# An antibody Fv against a cupin domain

A protein surface that mixes charged groups with exposed rings poses a chemical problem. A binder must cover the rings while replacing the water that it strips from the charges. The target here, a cupin domain-containing protein from Pseudomonadota, offered such a site, made of loops and neighboring strands. Every complex was a computer model, so the structures and binding outcomes were predicted rather than measured.

Target sequence: MERSDLIFTDDARVAIITMSAGEESPWHHHTHVAKNIVCLSGNIVLQYGLQKTRVSLSPGQIHPIPPRVIHKLINSEKEPSSYLLIQKGSYDFVPSD

Starting Fv, heavy and light variable domains: VH: QVQLVQSGAEVKKPGSSVKVSCKASGYTFTSFKTHWVRQAPGQGLEWIGYIYPGDGDTEYNQKFKDKATITADESTNTAYMELSSLRSEDTAVYYCARFGRVSGYWGQGTLVTVSS VL: DIQMTQSPSTLSASVGDRVTITCSASSSVEYVHWYQQKPGKAPKLLIYTTSNLQSGVPARFSGSGSGTEFTLTISSLQPDDFATYYCHQFQTPPYTFGQGTKVEVK

Modelled complex:
């Protein structure tokens, strides 16, 4: 993933994230971060929660990810996709096994 | 100005317990994790765990989960770490800290000495 | 657990030398912080997020790297720079430090 940070502090991040074709994040959650993602280009698939709900985001679509909600981001396209990342809160990264 | 001020040095006997305090100022205590780090004499830094005072959530390094108990008091902006069943190998300087993307604030350290 | 391995463990140098310290992560991390510690004192943040100098840190310090390999460089060692240096990841618990690099007088 490539990142372009617009805001980068101890309790906030606003960044443009570009995912390569077929790229996936691990399953993870944040304990004290409220997260929002906005698709900017291509298509971003969000899977979240214990039921692994799957949502496809087209450009301009937004989805919240509350604290402690496990999630995964996927670019299943053959081209790069990008999204705006908005995080507020005390950052951590907790992988799910 | 972010400050973390710790309680003073302690000398303890094996088998006893100790509670170290860390008073925070200059920031919203409930919005940031307070971490604890150990440094044994002549050794490196070891992460013990944290508390998030806003909801009381804790996380521990598995090495210390049966040794350390981390708490906080929102009304006094103070984090605590209690070490139980002290042994001589628990002799170390213990730091509280606030870690962040663009910061790393440390208390002055508290020497805990365990000797018979 | 992400292991952080520093090299070398001890480095003997003279004033004016270029000093390079490496930090290797057992798996990829987004960035590291670098701390300086002198005897009897708490660690002091030198470089945050791999390459950014903390306020008040002399320009002779620099950091670089990505993925699993990170470096701290002191371009011209000064008497005040004899200390122990640590890299730190705090992305994923347990939040591990490198074992430290002691920079001492040759």
């Amino acid at each position: 993933m490539e990142r372009s940070d617009l805001i980068f502090t101890d309790d906030a991040r606003v960044a443009i994230i570009t995912m390569s074709a077929g790229e996936e994040s691990p399953w993870h959650h944040h304990t004290h971060v409220a997260k929002n993602i906005v698709c900017l280009s291509g298509n971003i698939v969000l899977q979240y929660g214990l039921q692994k709900t799957r949502v496809s985001l087209s450009p301009g679509q937004i989805h919240p990810i509350p604290p402690r909600v496990i999630h995964k981001l996927i670019n299943s396209e053959k081209e790069p996709s990008s999204y705006l990342l908005i995080q507020k809160g005390s950052y951590d990264f907790v992988p799910s096994d | 100005q972010v400050q973390l001020v710790q309680s003073g040095a302690e000398v303890k006997k094996p088998g006893s317990s100790v509670k170290v305090s860390c008073k925070a100022s200059g920031y919203t205590f409930t919005s940031f994790k307070t971490h604890w780090v150990r440094q044994a004499p002549g050794q490196g830094l070891e992460w013990i765990g944290y508390i998030y005072p806003g909801d009381g959530d804790t996380e521990y390094n598995q090495k210390f989960k049966d040794k350390a108990t981390i708490t906080a008091d929102e009304s006094t902006n103070t984090a605590y770490m209690e070490l139980s069943s002290l042994r001589s190998e628990d002799t170390a300087v213990y730091y509280c800290a606030r870690f962040g993307r663009v910061s790393g604030y440390w208390g002055q350290g508290t020497l805990v000495t365990v000797s018979s | 657990d992400i292991q952080m391995t520093q090299s070398p463990s001890t480095l003997s140098a003279s004033v004016g030398d270029r000093v390079t310290i490496t930090c290797s992560a057992s798996s990829s991390v987004e960035y590291v912080h670098w701390y300086q510690q002198k005897p009897g004192k708490a660690p002091k943040l030198l470089i945050y997020t791999t390459s950014n100098l903390q306020s008040g840190v002399p320009a002779r310090f620099s950091g670089s790297g990505s993925g699993t390999e990170f470096t701290l460089t002191i371009s011209s060692l000064q008497p005040d720079d004899f200390a122990t240096y640590y890299c730190h990841q705090f992305q994923t618990p347990p939040y591990t430090f490198g074992q430290g690099t002691k920079v001492e007088v040759k």

Numbering runs sequentially along each chain, not by an antibody scheme. Binder residues are labeled heavy or light, and unlabeled residues belong to the target. Each mutant was built from, and compared with, the working design, meaning the best one so far.

## Around His32 and the Phe8 strand

The first mutant combined heavy Tyr52 to Phe with heavy Gly100 to Leu. The tyrosine had rested against His32 and Ser90, while the glycine had grazed Asp10. It ranked lower. The phenylalanine kept only His32, and the leucine pressed against Asp10, perhaps crowding a carboxylate that needed polar neighbors.

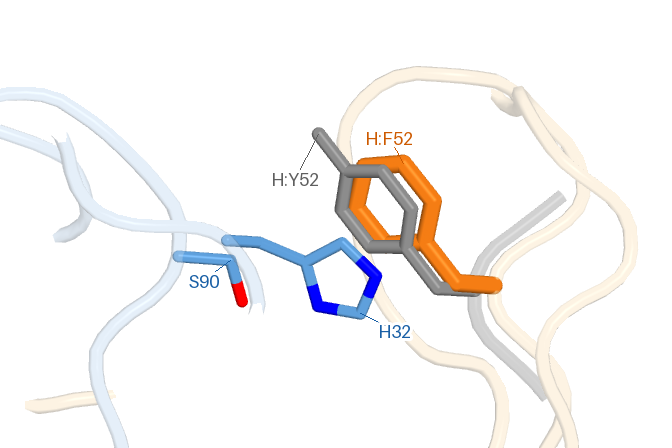
Heavy Tyr52 to Phe near His32 and Ser90, with the old side chain gray, the new one orange and target residues blue. Here and below, any dashes link polar atoms that lie close in one sampled model; a bond that most other predictions lack is treated as absent in the text.

Next came heavy Tyr52 to Gln with heavy Arg101 to Trp. Besides the tyrosine's contacts, this involved an arginine that lay against Phe8, Thr9, Arg13 and Tyr91 and hydrogen-bonded to Gln87 and the Thr9 backbone. The pair ranked far lower, and no reliable complex emerged. A rigid indole probably could not reproduce the arginine's reach and bonding.

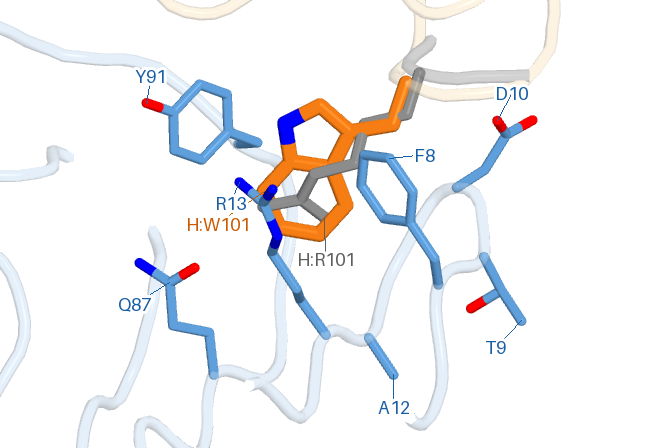
Heavy Arg101 to Trp, with Phe8, Thr9, Asp10, Arg13, Gln87 and Tyr91.

Heavy Tyr52 to Lys was then paired with heavy Arg98 to Asn, replacing the ring beside His32 and a salt bridge to Asp10. This mutant also ranked far lower. The lysine still touched His32, but the short, neutral asparagine made no lasting target contact, and heavy Asp55 lost its salt bridge to Arg68. Losing these ion pairs was a plausible cause.

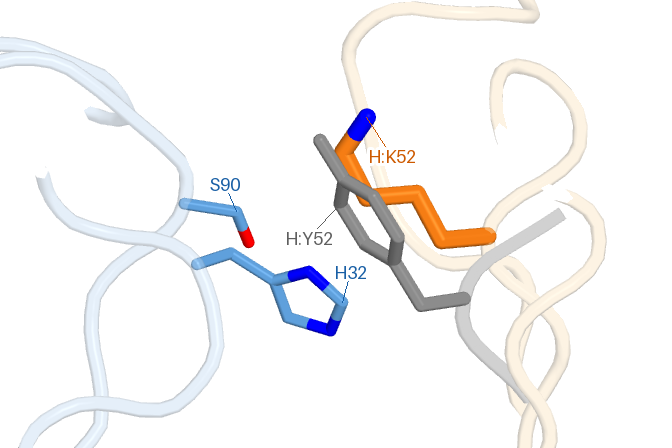
Heavy Tyr52 to Lys beside His32 and Ser90.

Heavy Lys33 had hydrogen-bonded to Thr31, touched His32 and paired with Asp92. Changing heavy Lys33 to Pro, together with heavy Arg101 to Trp at the Phe8 strand, gave a far lower rank. The binding mode was uncertain. Proline might have distorted its loop, although the tryptophan was equally suspect.

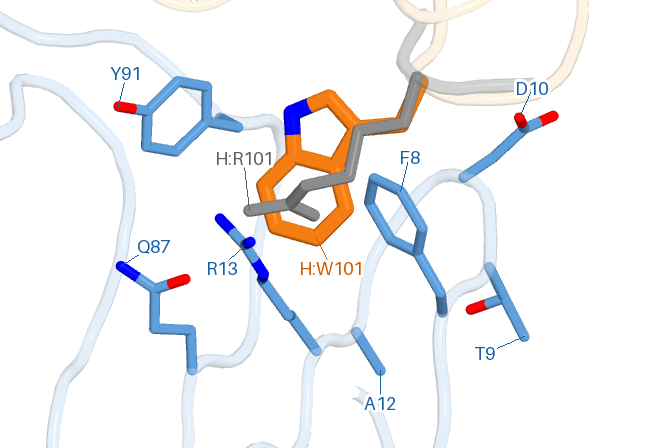
Heavy Arg101 to Trp among Phe8, Thr9, Asp10, Gln87 and Tyr91.

The following mutant carried heavy Asp57 to His, at a contact with His32, and heavy Arg101 to Ile, within the arginine's network. It ranked lower. The histidine reached Thr31 as well as His32. The isoleucine retained Phe8, Tyr91 and a main-chain hydrogen bond to Asp10, but lost the bonds to Thr9 and Gln87, suggesting that nonpolar packing could not replace the guanidinium.

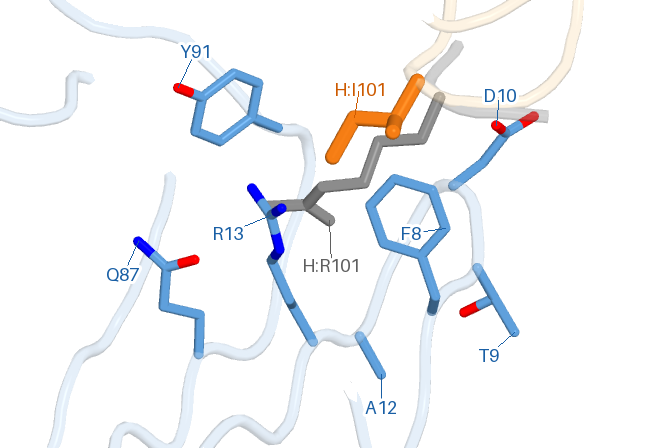
Heavy Arg101 to Ile, with Phe8, Thr9, Asp10, Gln87 and Tyr91.

## The charges at Arg68, Asp10 and Asp92

Heavy Asp55 had bonded to His32 and Arg68, and heavy Ser103 had hydrogen-bonded to Asp10. With heavy Asp55 to Leu and heavy Ser103 to Asp, the design ranked lower. The leucine only brushed His32, and the new aspartate sat near Asp10. Giving up one attraction while adding a repulsion probably explained the drop.

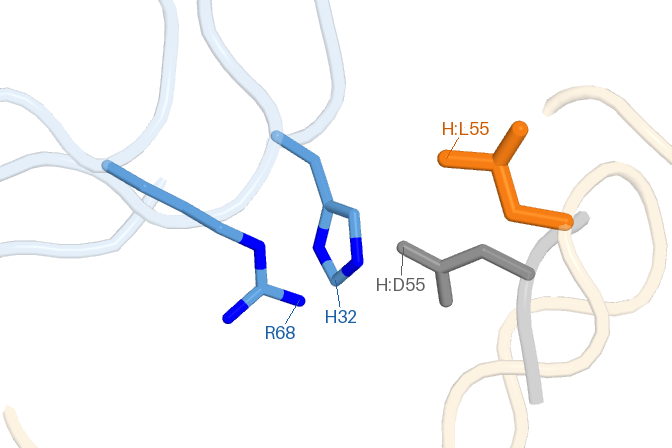
Heavy Asp55 to Leu near His32 and Arg68.

A triple mutant joined heavy Tyr52 to Phe, heavy Asp55 to Asn and light Thr92 to Asp. The heavy residues had engaged His32, Ser90 and Arg68, while the threonine had bonded to the Phe93 backbone and touched Pro95. Its rank was lower. The phenylalanine preserved the tyrosine's packing, but the other replacements made only glancing contact, and heavy Lys33 lost its Asp92 salt bridge. Those scattered losses may have added up.

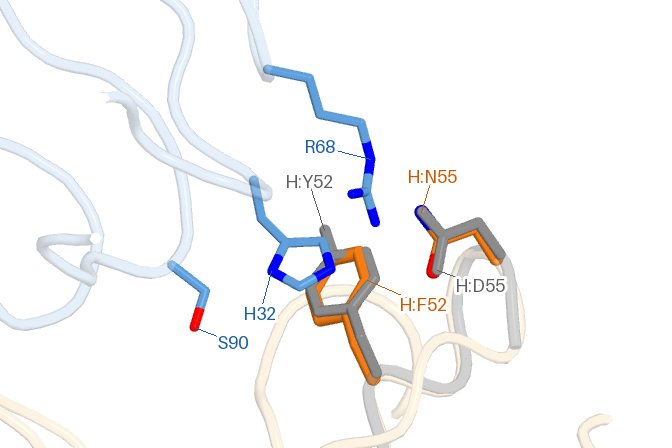
Heavy Tyr52 to Phe and heavy Asp55 to Asn, with His32, Arg68 and Ser90.

Heavy Lys33 to Glu reversed the charge facing Asp92, and heavy Arg101 to Trp again replaced the partner of Thr9 and Gln87. The result ranked far lower, without a dependable model of the complex. Repulsion from Asp92 was possible, but all three mutants with this tryptophan had fared alike, making it the common suspect.

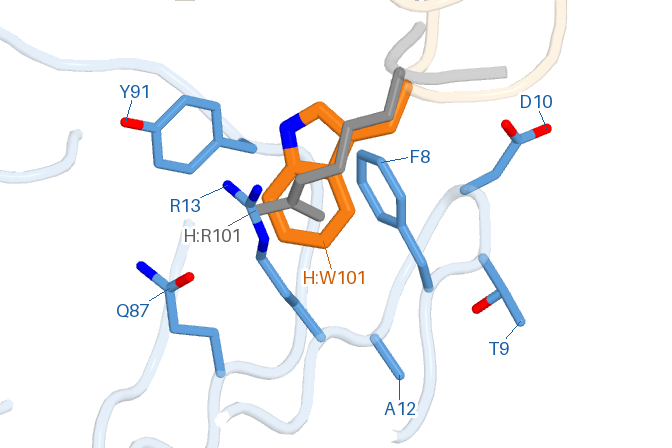
Heavy Arg101 to Trp near Phe8, Thr9, Asp10, Arg13 and Gln87.

## The loop from Ser90 to Pro95

Heavy Lys33 to Thr changed the residue spanning Thr31, His32 and Asp92, while light Pro93 to Trp changed one that had hardly met Phe93. The mutant ranked about the same and was not kept. The threonine skimmed His32 and Ser90, and the tryptophan settled against Val94. Either the lysine's salt bridge was dispensable or the new packing offset its loss.

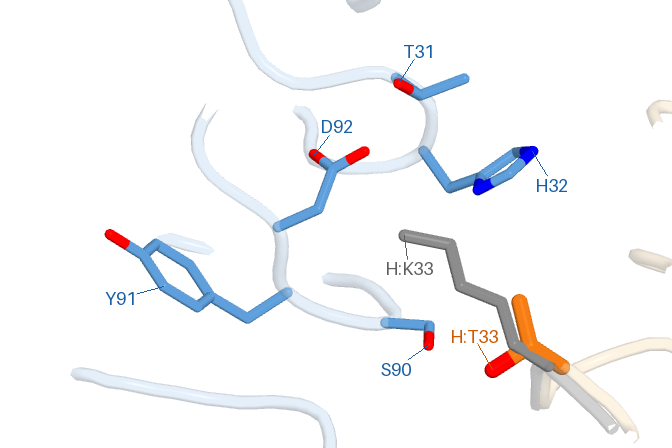
Heavy Lys33 to Thr, with Thr31, His32, Ser90, Tyr91 and Asp92.

Heavy Ser103 to Lys and light Gln91 to Trp altered residues that had hydrogen-bonded to Asp10 and, through the main chain, to Phe93. The ranking was essentially unchanged, so the starting design stayed. The lysine touched Asp10 and bonded to it through the backbone, without forming a salt bridge. The tryptophan lay against Phe93, while heavy Arg101 lost hold of Thr9. Gains and losses may have canceled.

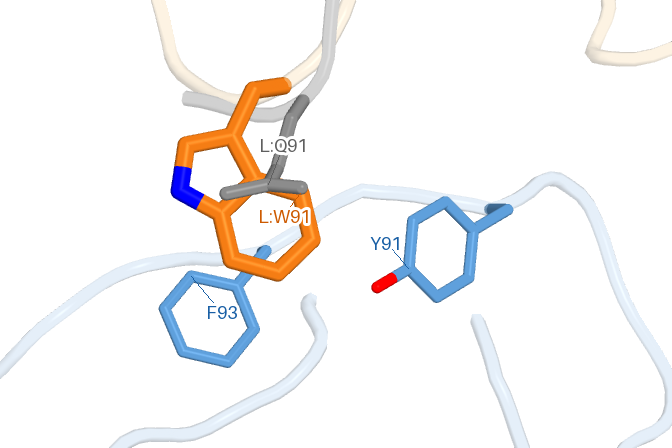
Light Gln91 to Trp beside Tyr91 and Phe93.

The next mutant combined heavy Lys33 to His, light Tyr31 to His and light Thr49 to Ser. The lysine had paired with Asp92, and both light residues had rested on Phe8. It ranked higher and became the working design. Heavy His33 hydrogen-bonded to Ser90 and touched Asp92, which gained a hydrogen bond from heavy Tyr50. Both smaller light residues stayed on Phe8. The compact, polar imidazole may have suited the Ser90 loop, though no single mutation could be credited.

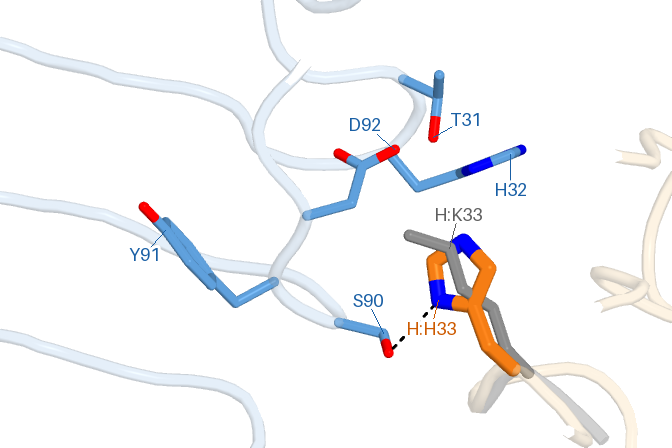
Heavy Lys33 to His, with Thr31, His32, Ser90, Tyr91 and Asp92.

## Phe8, Asp10 and their surroundings

In this working design, heavy Tyr50 bonded to Asp92, and heavy Val102 covered Phe8 and Thr9 while its backbone bonded to Asp10. Heavy Tyr50 to Ile with heavy Val102 to Pro ranked far lower. No trustworthy arrangement was found. Proline lacks a backbone NH, so it probably broke the Asp10 bond, and removing the tyrosine ring may have compounded the damage.

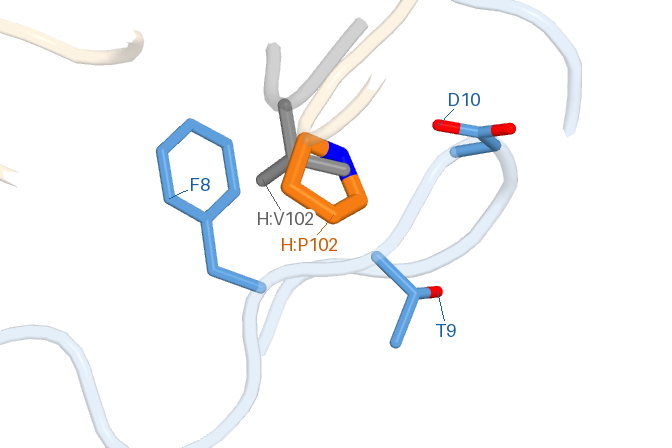
Heavy Val102 to Pro beside Phe8, Thr9 and Asp10.

Heavy Asp57 to Met and light Ser49 to Arg replaced contacts with His32 and Phe8, respectively. A lower rank followed. The methionine touched Thr31 and His32. The arginine stayed on Phe8 but brought positive charge near Arg13, a likely penalty, and heavy His33 and heavy Tyr50 both lost contact with Asp92.

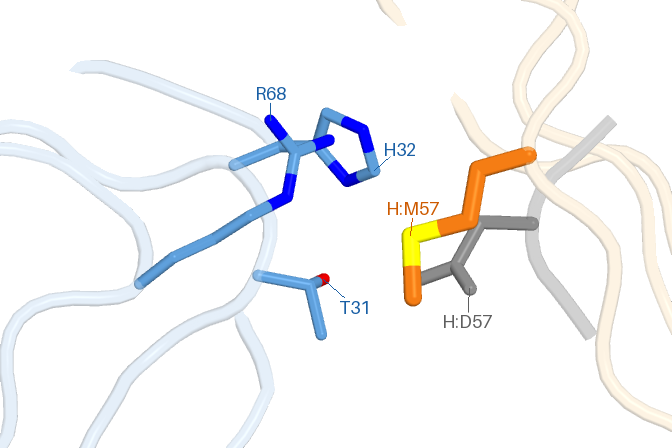
Heavy Asp57 to Met near Thr31, His32 and Arg68.

Another mutant paired heavy Phe32 to Leu, where the ring had touched Asp11, with light Ser49 to Asp, next to Phe8. This one ranked far lower. The leucine reached Asp10, Asp11 and Ser90, and the aspartate still met Phe8, but hydrogen bonds from heavy Tyr50 to Asp92 and from heavy Arg101 to Thr9 disappeared. Burying charge against Phe8 may have been costly, although the contacts did not clearly explain so large a fall.

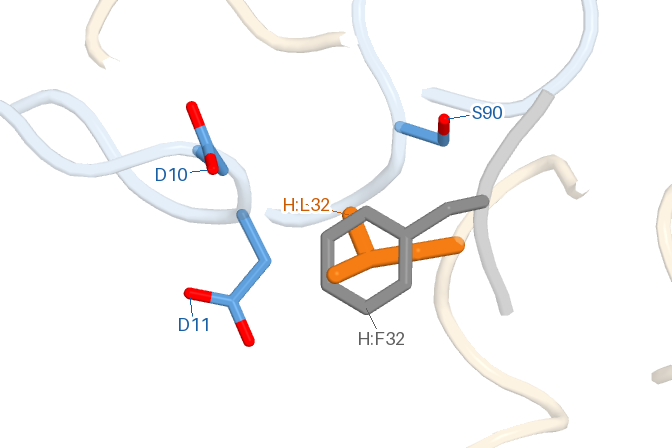
Heavy Phe32 to Leu, with Asp10, Asp11 and Ser90.

Heavy Arg98 to Lys and heavy Val102 to Ile changed the salt-bridge partner of Asp10 and the residue covering Phe8 and Thr9. The mutant ranked higher, and both mutations were carried forward. Each replacement preserved its predecessor's contacts. Light Gln91 and light Thr92 formed hydrogen bonds with the Phe93 backbone, while heavy His33 and heavy Tyr50 let go of Asp92. Slightly fuller nonpolar packing, with the positive charge retained, may have seated the Fv better.

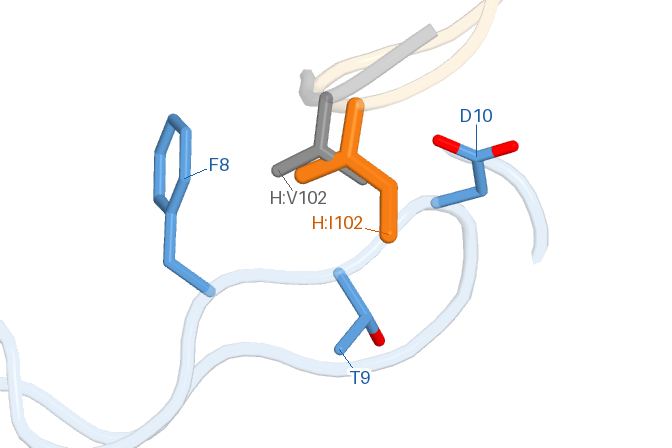
Heavy Val102 to Ile against Phe8, Thr9 and Asp10.

## The heavy-chain face toward His32

Heavy Tyr52 now touched only His32, and light Tyr95 lay at the fringe of Asp92. Heavy Tyr52 to Leu with light Tyr95 to Phe ranked higher, giving a new working design. Both kept those contacts. The heavy Ser31 backbone bonded to Ser90, and heavy His33 moved its hydrogen bond to His32, while heavy Asp55 lost its bonds to His32 and Arg68. The smaller leucine may have let these loops settle differently, but its effect was not isolated.

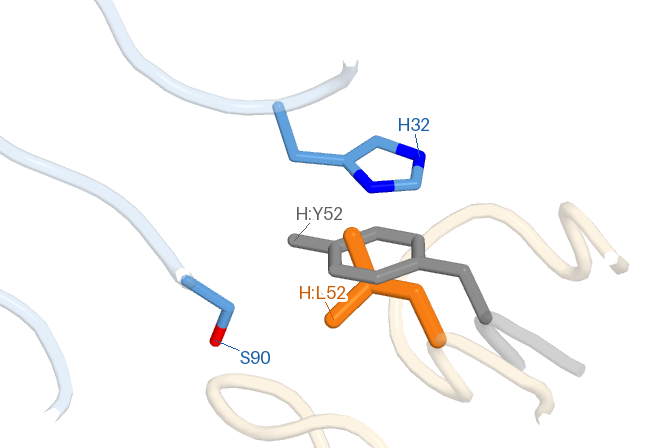
Heavy Tyr52 to Leu near His32 and Ser90.

Heavy Tyr50 to Pro and heavy Lys98 to Asn replaced a ring resting on His32 and the salt bridge to Asp10. The pair ranked far lower, and its placement on the target was uncertain. Proline could have disrupted the local backbone, and asparagine, as before, offered Asp10 no countercharge.

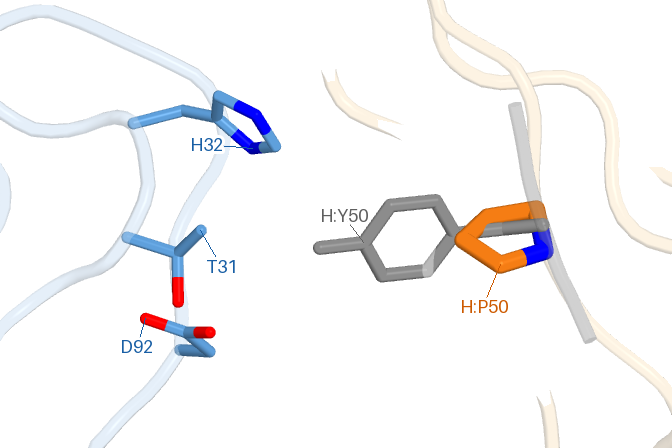
Heavy Tyr50 to Pro, laid onto the earlier design's pose, with Thr31, His32 and Asp92.

## What the site asked of a binder

The best design carried heavy His33, Leu52, Lys98 and Ile102, with light His31, Ser49 and Phe95. It ranked far higher than the start in predicted binding, and its interface was modeled with confidence.

Final Fv: VH: QVQLVQSGAEVKKPGSSVKVSCKASGYTFTSFHTHWVRQAPGQGLEWIGYILPGDGDTEYNQKFKDKATITADESTNTAYMELSSLRSEDTAVYYCAKFGRISGYWGQGTLVTVSS VL: DIQMTQSPSTLSASVGDRVTITCSASSSVEHVHWYQQKPGKAPKLLIYSTSNLQSGVPARFSGSGSGTEFTLTISSLQPDDFATYYCHQFQTPPFTFGQGTKVEVK

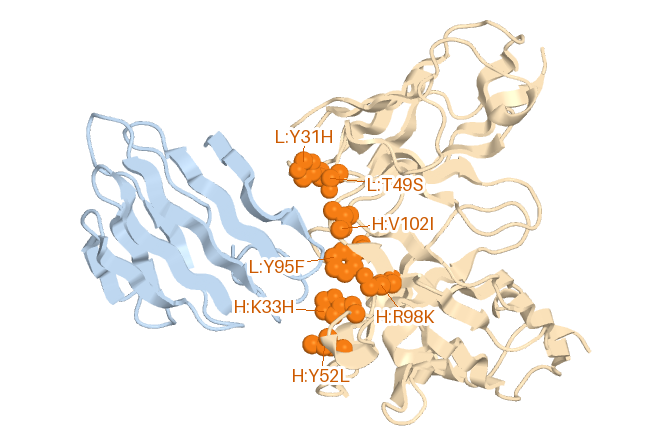
The whole final complex, with the target pale blue, the binder pale orange and side chains that differ from the start as orange spheres.

The predictions favored a hold on Phe8, Thr9 and Asp10 through the third heavy-chain binding loop. That meant a positive charge at heavy 98, arginine at heavy 101, a branched nonpolar residue with a free backbone NH at heavy 102, and a hydrogen-bond donor at heavy 103. Light His31 and a small, neutral residue at light 49 completed the cover over Phe8. Light Glu30, never varied, paired with Arg3 and Arg13.

Around His32 and Ser90, the favored set was histidine at heavy 33, tyrosine at heavy 50 and leucine at heavy 52, with heavy Phe32 against Asp10 and Asp11. A nearby carboxylate served Arg68, supplied in the final model by heavy Asp57. Light Gln91 and light Thr92 held the Phe93 backbone, whereas a salt bridge to Asp92 appeared optional.

Because mutations always came in groups, the cautions were inferences. The predictions argued against replacing heavy Arg101, neutralizing heavy 98, removing the aspartates at heavy 55 and 57, or putting proline at heavy 33, 50 or 102. They also disfavored an acid beside Asp10 and either charge at light 49.